Scientist: The target is a GHMP kinase C-terminal domain-containing protein from Adineta steineri, possibly just one domain of it.

Target sequence: MVSLVRTFIENNPHEGEQILNDIELCVDNMIEHPDEINQLFQRNQQLLKCIGVSIPEIDNIIETLLKKNISTKITGAGGGGCLIALTHSFTKEEILDLLKDHPIKSVQFVQCGVEGLKEEQTFFS

Starting minibinder: RVDYRERFRLLPGTQLAIILLEGYDFEITETERDGTTRLTVRRINADGTPTLVVEYDANGAEVVTEFRN

Co-folded model of the target and the binder:
């Protein structure tokens, strides 16, 4: 996966640089605009696909989840195999059922920052 | 060019799923810090060494993306 990105950039230095700049801007926006995170996940994944990080098996998973408005992207590009998805109120069982025909090892749920922002509501971030 | 890190912020109450694909070996570590769960996912390479894939805590997830020789 990392070697594919390097090969793409070596063969397409101008396009590769533009895509990497767009990825950096997208990541900056994921920090500054968390209310837009769903569309930013989708944009980030599109850019990663353009630079050659995604594979058809991953594209199929992402498309399946997107039909349910679940924004999904590759993470940990240094070797592949891990996706992150914004699952709204879906249960683990519902996600596993949606992906039952895909090569999924496991799904792990995490809940973001429920108490952290409440404790800091007197601060602007 | 071209080492970059991914970080993102999520609004409180946002549910994130980490989806692990077949064909890879992963190590998942959960710890609690100040009442929030920290989740760390590492991929185990063929030589047995771990590579950080994602680390999540109450302030967001940090993802490291490296383009290496």
């Amino acid at each position: 996966m990392v070697s594919l990105v390097r090969t793409f950039i070596e063969n397409n230095p101008h396009e590769g640089e533009q895509i990497l700049n767009d990825i950096e801007l997208c990541v900056d926006n994921m920090i500054e605009h968390p209310d837009e995170i769903n569309q930013l996940f989708q944009r980030n994944q599109q850019l990663l696909k353009c630079i050659g990080v995604s594979i058809p098996e991953i594209d199929n998973i992402i498309e399946t989840l997107l039909k349910k408005n679940i924004s999904t992207k590759i993470t940990g590009a240094g070797g592949g195999g891990c996706l992150i998805a914004l699952t709204h109120s879906f249960t683990k069982e519902e996600i596993l059922d949606l992906l039952k025909d895909h090569p999924i090892k496991s799904v792990q749920f995490v809940q973001c920052g429920v108490e952290g922002l409440k404790e800091e509501q007197t601060f602007f971030s | 060019r071209v080492d970059y890190r991914e970080r993102f912020r999520l609004l409180p109450g946002t549910q994130l799923a980490i989806i692990l694909l077949e064909g890879y070996d992963f190590e998942i570590t959960e710890t609690e810090r100040d009442g929030t769960t920290r989740l760390t996912v590492r991929r185990i390479n063929a030589d047995g060494t771990p590579t950080l894939v994602v680390e999540y805590d109450a302030n967001g997830a940090e993802v490291v993306t490296e383009f290496r020789n």

What is the site like?

Colleague: Target strands pair with the binder's second strand, flanked by hydrophobic helix faces and a glycine-rich loop. All structures and outcomes here are computed, not measured.

Scientist: What does the first round's replacement, V to F at position 2, do?

Colleague: It scores level with the start and is dropped. Either side chain in this binder loop rests against target L20, so the ring finds no new partner.

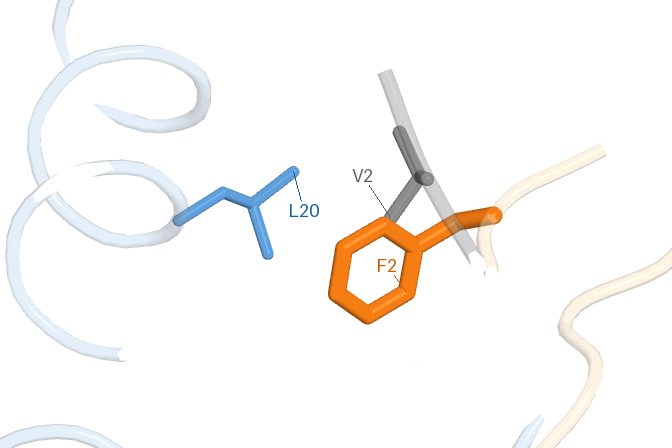
V to F at position 2 beside target L20, with the old side chain gray, the new orange and target residues blue. Throughout, dashed lines are the polar contacts of just the one model drawn; the text counts only contacts that most of the models share.

Scientist: And R to F at position 7?

Colleague: Predicted binding is about the same, so arginine stays. Both residues lean on target I31 from the first strand, suggesting that arginine's hydrocarbon stem serves as well as a ring.

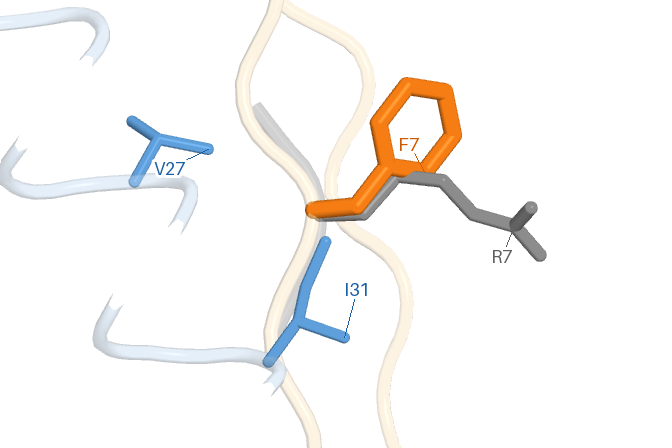
R to F at position 7, with target V27 and I31.

Scientist: What about E to D at position 22?

Colleague: It is computed to be neutral and is not kept. The shorter loop residue retains its backbone hydrogen bond to target P103, trading packing against target I104 and K105 for a bond to the latter's backbone.

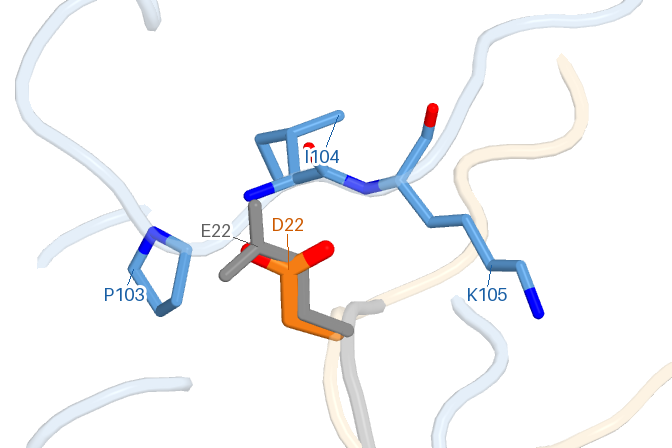
E to D at position 22, with target P103, I104 and K105.

Scientist: Suppose I to W at position 19, L to W at 39 and V to Q at 63 come together?

Colleague: That is a large predicted loss. Binder I19 originally nestles against target L83, L99 and I104, binder L39 meets target Q108, and binder V63 grazes target T75 and G76. The variant cannot be placed reliably. Crowding by tryptophan is plausible, but no single replacement can be blamed.

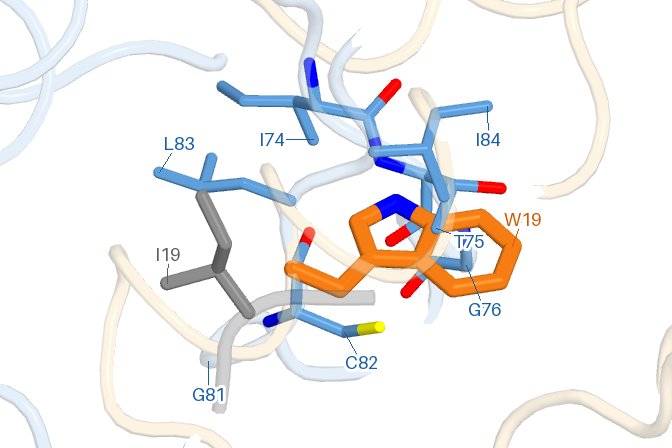
I to W at position 19, overlaid on the earlier pose, with target C82, L83 and I84.

Scientist: How does V to D at position 2 fare?

Colleague: It is predicted to improve binding and becomes the running best. Packing against target L20 gives way to a salt bridge with target R6. Since phenylalanine changed little here, charge pairing probably matters more than bulk, though contacts shift elsewhere too.

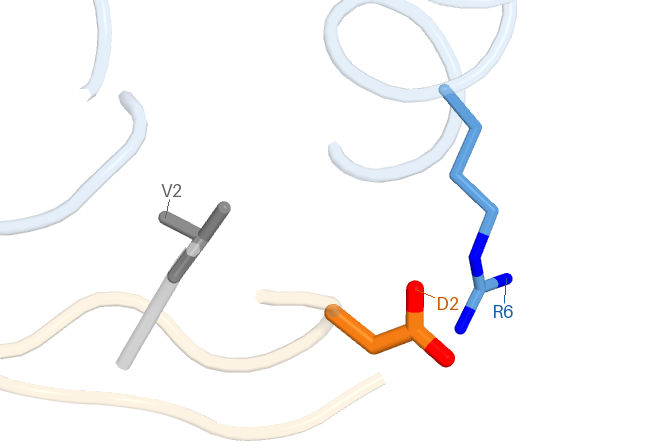
V to D at position 2 near target R6, with the old binder overlaid on the new pose.

Scientist: Then L to F at position 21?

Colleague: It scores below the running best. This second-strand residue keeps target I58 and G81 and adds target I61, L83 and I104, but binder D2 loses its salt bridge. Accommodating the ring may disturb the wider fit.

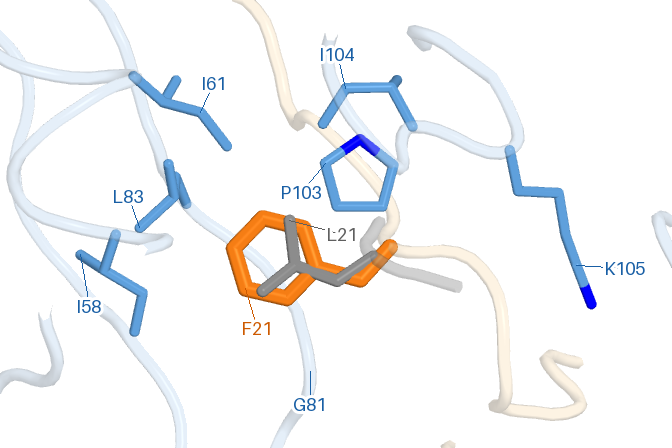
L to F at position 21, with target I58, I61, L83 and I104.

Scientist: What of A to F at position 17?

Colleague: It is computed to be unfavorable. Alanine pairs with the backbone of target A85 and touches target F109. Phenylalanine also reaches target T87, I95 and others, while binder L16 loses target F41. The paired strand may have little room for bulk.

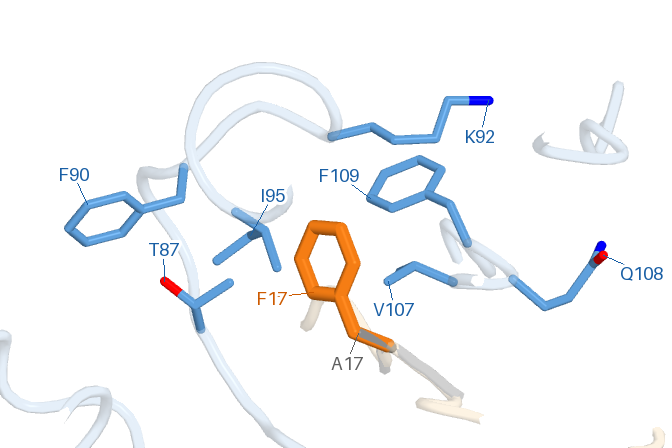
A to F at position 17, with target T87, I95 and F109.

Scientist: And P to L at position 50?

Colleague: This is a predicted gain, and it is carried forward. Proline in the fifth strand has no lasting target contact, whereas leucine lies against target G76, and binder E6 and T65 gain hydrogen bonds to target T75. Leucine may help by covering the loop or by making a more regular strand.

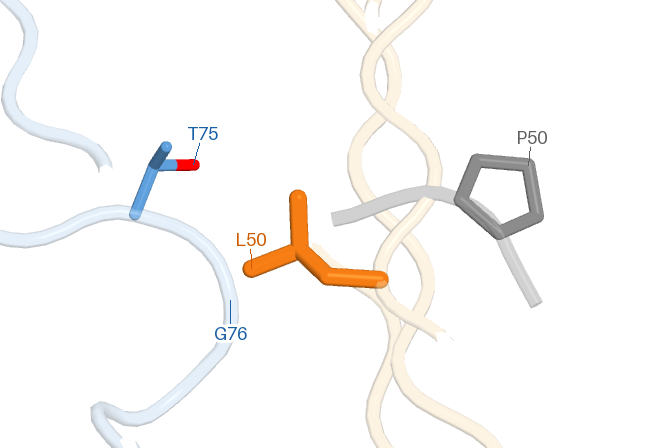
P to L at position 50, with target T75 and G76.

Scientist: What follows from D to N at position 25, R to S at 43 and N to D at 45?

Colleague: Together they are predicted to stabilize the complex, giving a new running best. Binder position 25 gives up its salt bridge to target K105. In the fourth strand, R43 had bonded to the backbone of target G79 and G80; now binder S43 and the previously unengaged position 45 both bond to target G80. Short polar groups may suit this exposed backbone, but the credit cannot be divided.

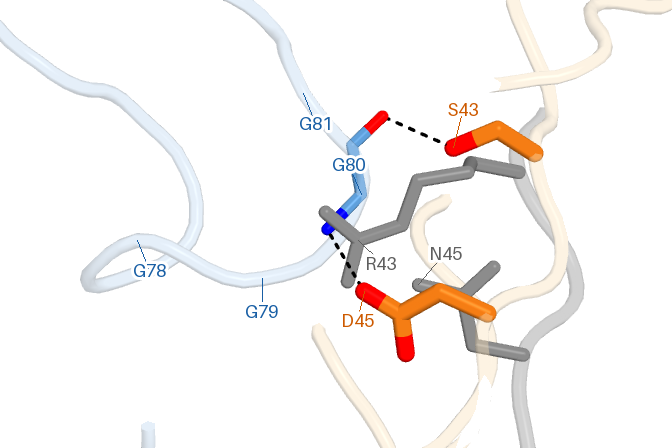
R to S at position 43 and N to D at 45, with target G78 through G81.

Scientist: How about L to P at position 20?

Colleague: It scores about even, so leucine remains. Proline lacks an amide hydrogen and loses the backbone bond to target S106 while keeping that to target K105. New contacts elsewhere may compensate.

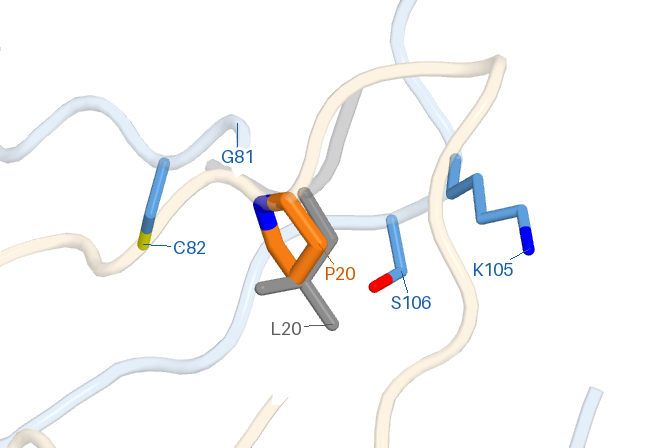
L to P at position 20, with target K105 and S106.

Scientist: And L to K at position 20, L to I at 21 and F to L at 26?

Colleague: This round is predicted to impair binding severely. Binder K20 preserves the backbone pairing, but binder I21 loses target I58. Binder L26 merely brushes the glycine-rich loop, where the ring had covered target G81, C82 and K105. Lost hydrophobic packing is a likely cause, though no replacement is isolated.

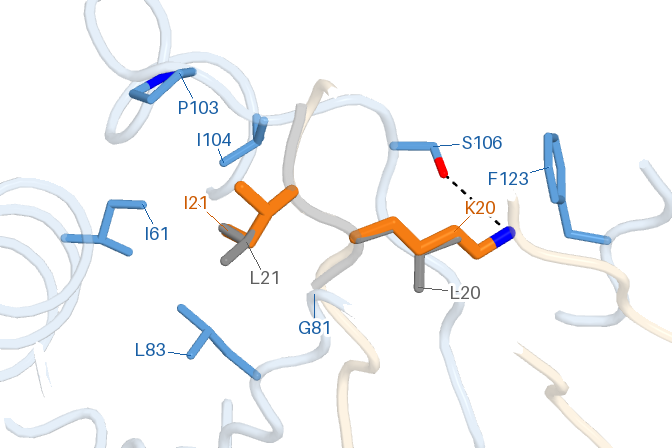
L to K at position 20 and L to I at 21, with target G81, L83 and S106.

Scientist: What does A to V at position 61 do?

Colleague: It brings a predicted loss. This sixth-strand residue skims target C112 before and target V110 after, and such faint contacts do not explain the result.

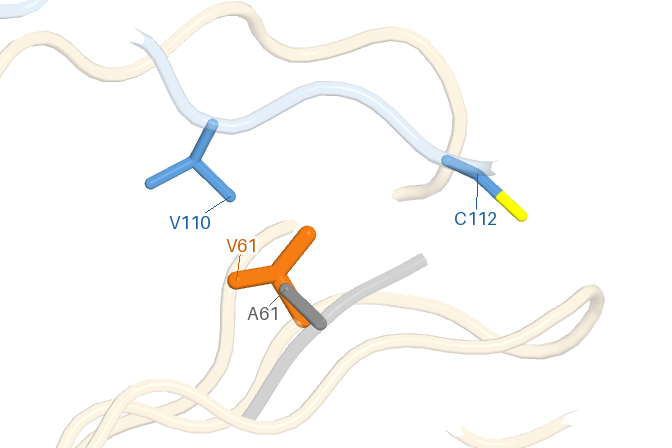
A to V at position 61, with target V110 and C112.

Scientist: And A to E at position 58?

Colleague: The prediction hardly moves, and alanine stays. Either loop residue only grazes target G113, so the added charge has no evident partner.

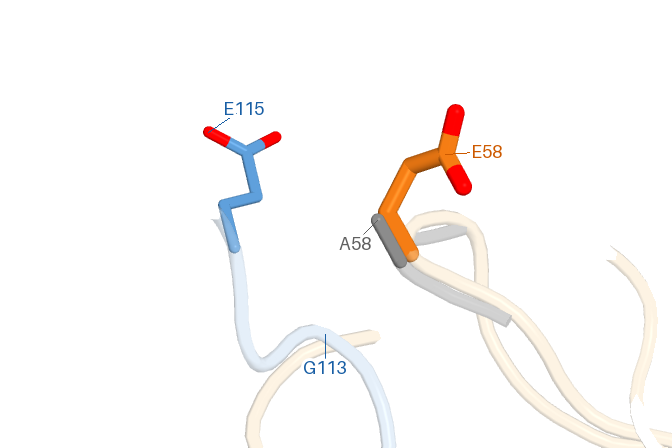
A to E at position 58, with target G113 and E115.

Scientist: What about L to P at both positions 20 and 21, with T to I at 65?

Colleague: The set is predicted to destabilize the complex. Binder P20 again loses its bond to target S106. Binder P21 loses target I58 and L83 and the backbone bond to target G81, while binder I65 cannot keep threonine's hydrogen bond to target T75. Proline at 20 alone was tolerated, so suspicion falls on the others or the combination.

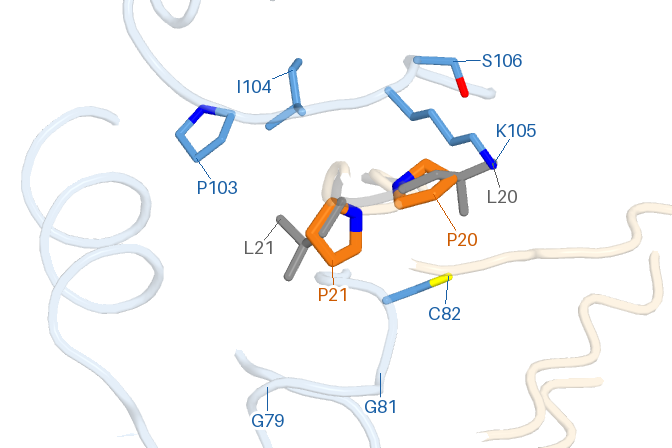
L to P at positions 20 and 21, with target G81, C82, K105 and S106.

Scientist: Then Q to P at position 15, A to R at 17 and E to D at 22?

Colleague: They score below the running best. Binder P15 loses glutamine's side-chain hydrogen bonds to target T87, H88 and F90. Binder R17 adds bonds to target T87 and V110, and binder D22 to target K105, apparently without making up the difference. Their separate effects are unresolved.

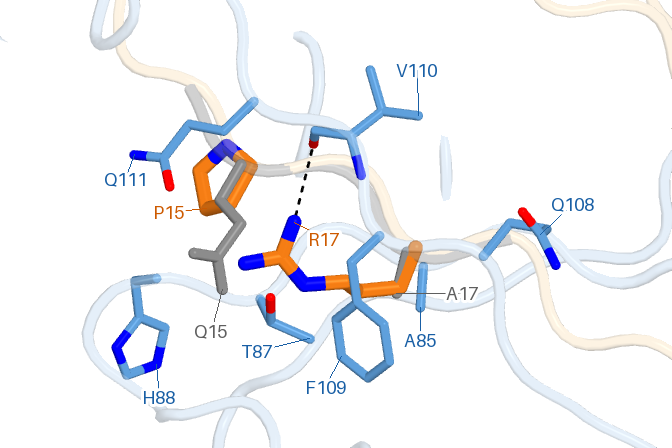
Q to P at position 15 and A to R at 17, with target T87, H88 and F109.

Scientist: How does I to V at position 18 do?

Colleague: It is computed to be neutral and is set aside. Both residues pair with target Q108 through the backbone, which a slightly smaller strand-favoring side chain leaves intact.

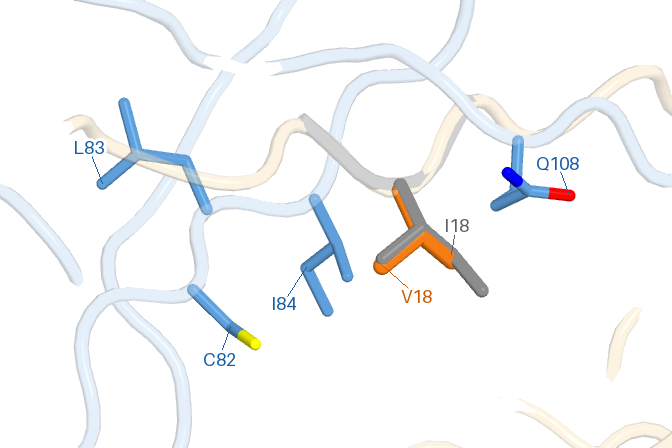
I to V at position 18, with target I84 and Q108.

Scientist: And N to A at position 25?

Colleague: Predicted binding is essentially unchanged, so asparagine stays. Both sit at the fringe of target K105, suggesting that the amide contributes little.

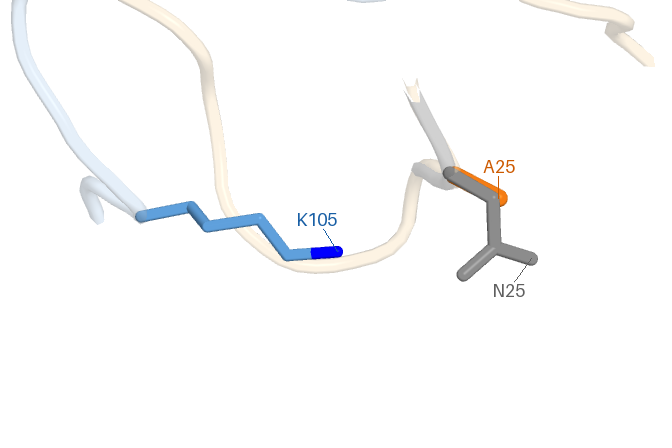
N to A at position 25, with target K105.

Scientist: Which design is best overall?

Colleague: The one carrying V to D at position 2, D to N at 25, R to S at 43, N to D at 45 and P to L at 50. It scores far above the start, with a confidently predicted interface.

Final sequence: RDDYRERFRLLPGTQLAIILLEGYNFEITETERDGTTRLTVRSIDADGTLTLVVEYDANGAEVVTEFRN

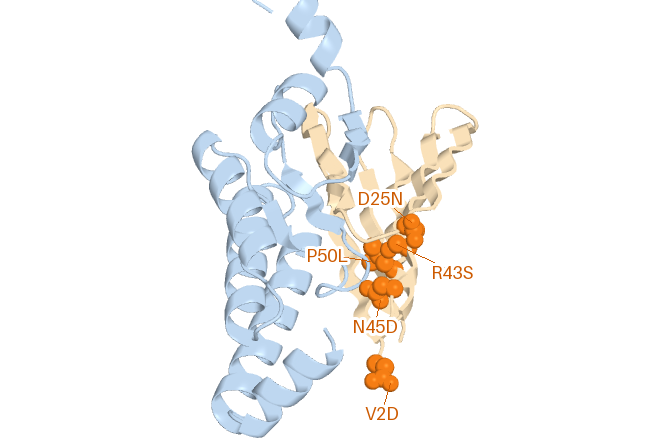
The final complex, with the target pale blue, the binder pale orange and side chains that differ from the start as orange spheres.

Scientist: So what does this target want from a binder?

Colleague: The predictions favor a strand spanning binder positions 13 to 21, paired with target backbone on both sides. Along it they favor polar Q15, small A17 and aliphatic I19 and L21, with aromatic F26 nearby, although positions 15, 19 and 26 were changed only in combinations. Binder F8, never varied, covers a hydrophobic patch around target I37 and F41.

Around that core, they favor an acid at position 2 facing target R6, leucine at 50 against the glycine-rich loop and, as part of a group, short polar residues at 43 and 45. They disfavor phenylalanine at 17 or 21, valine at 61, and combinations that put tryptophan at 19 and 39, proline at 15 or 21, or thinner packing at 21 and 26. Touching more of the target does not by itself bring a predicted gain.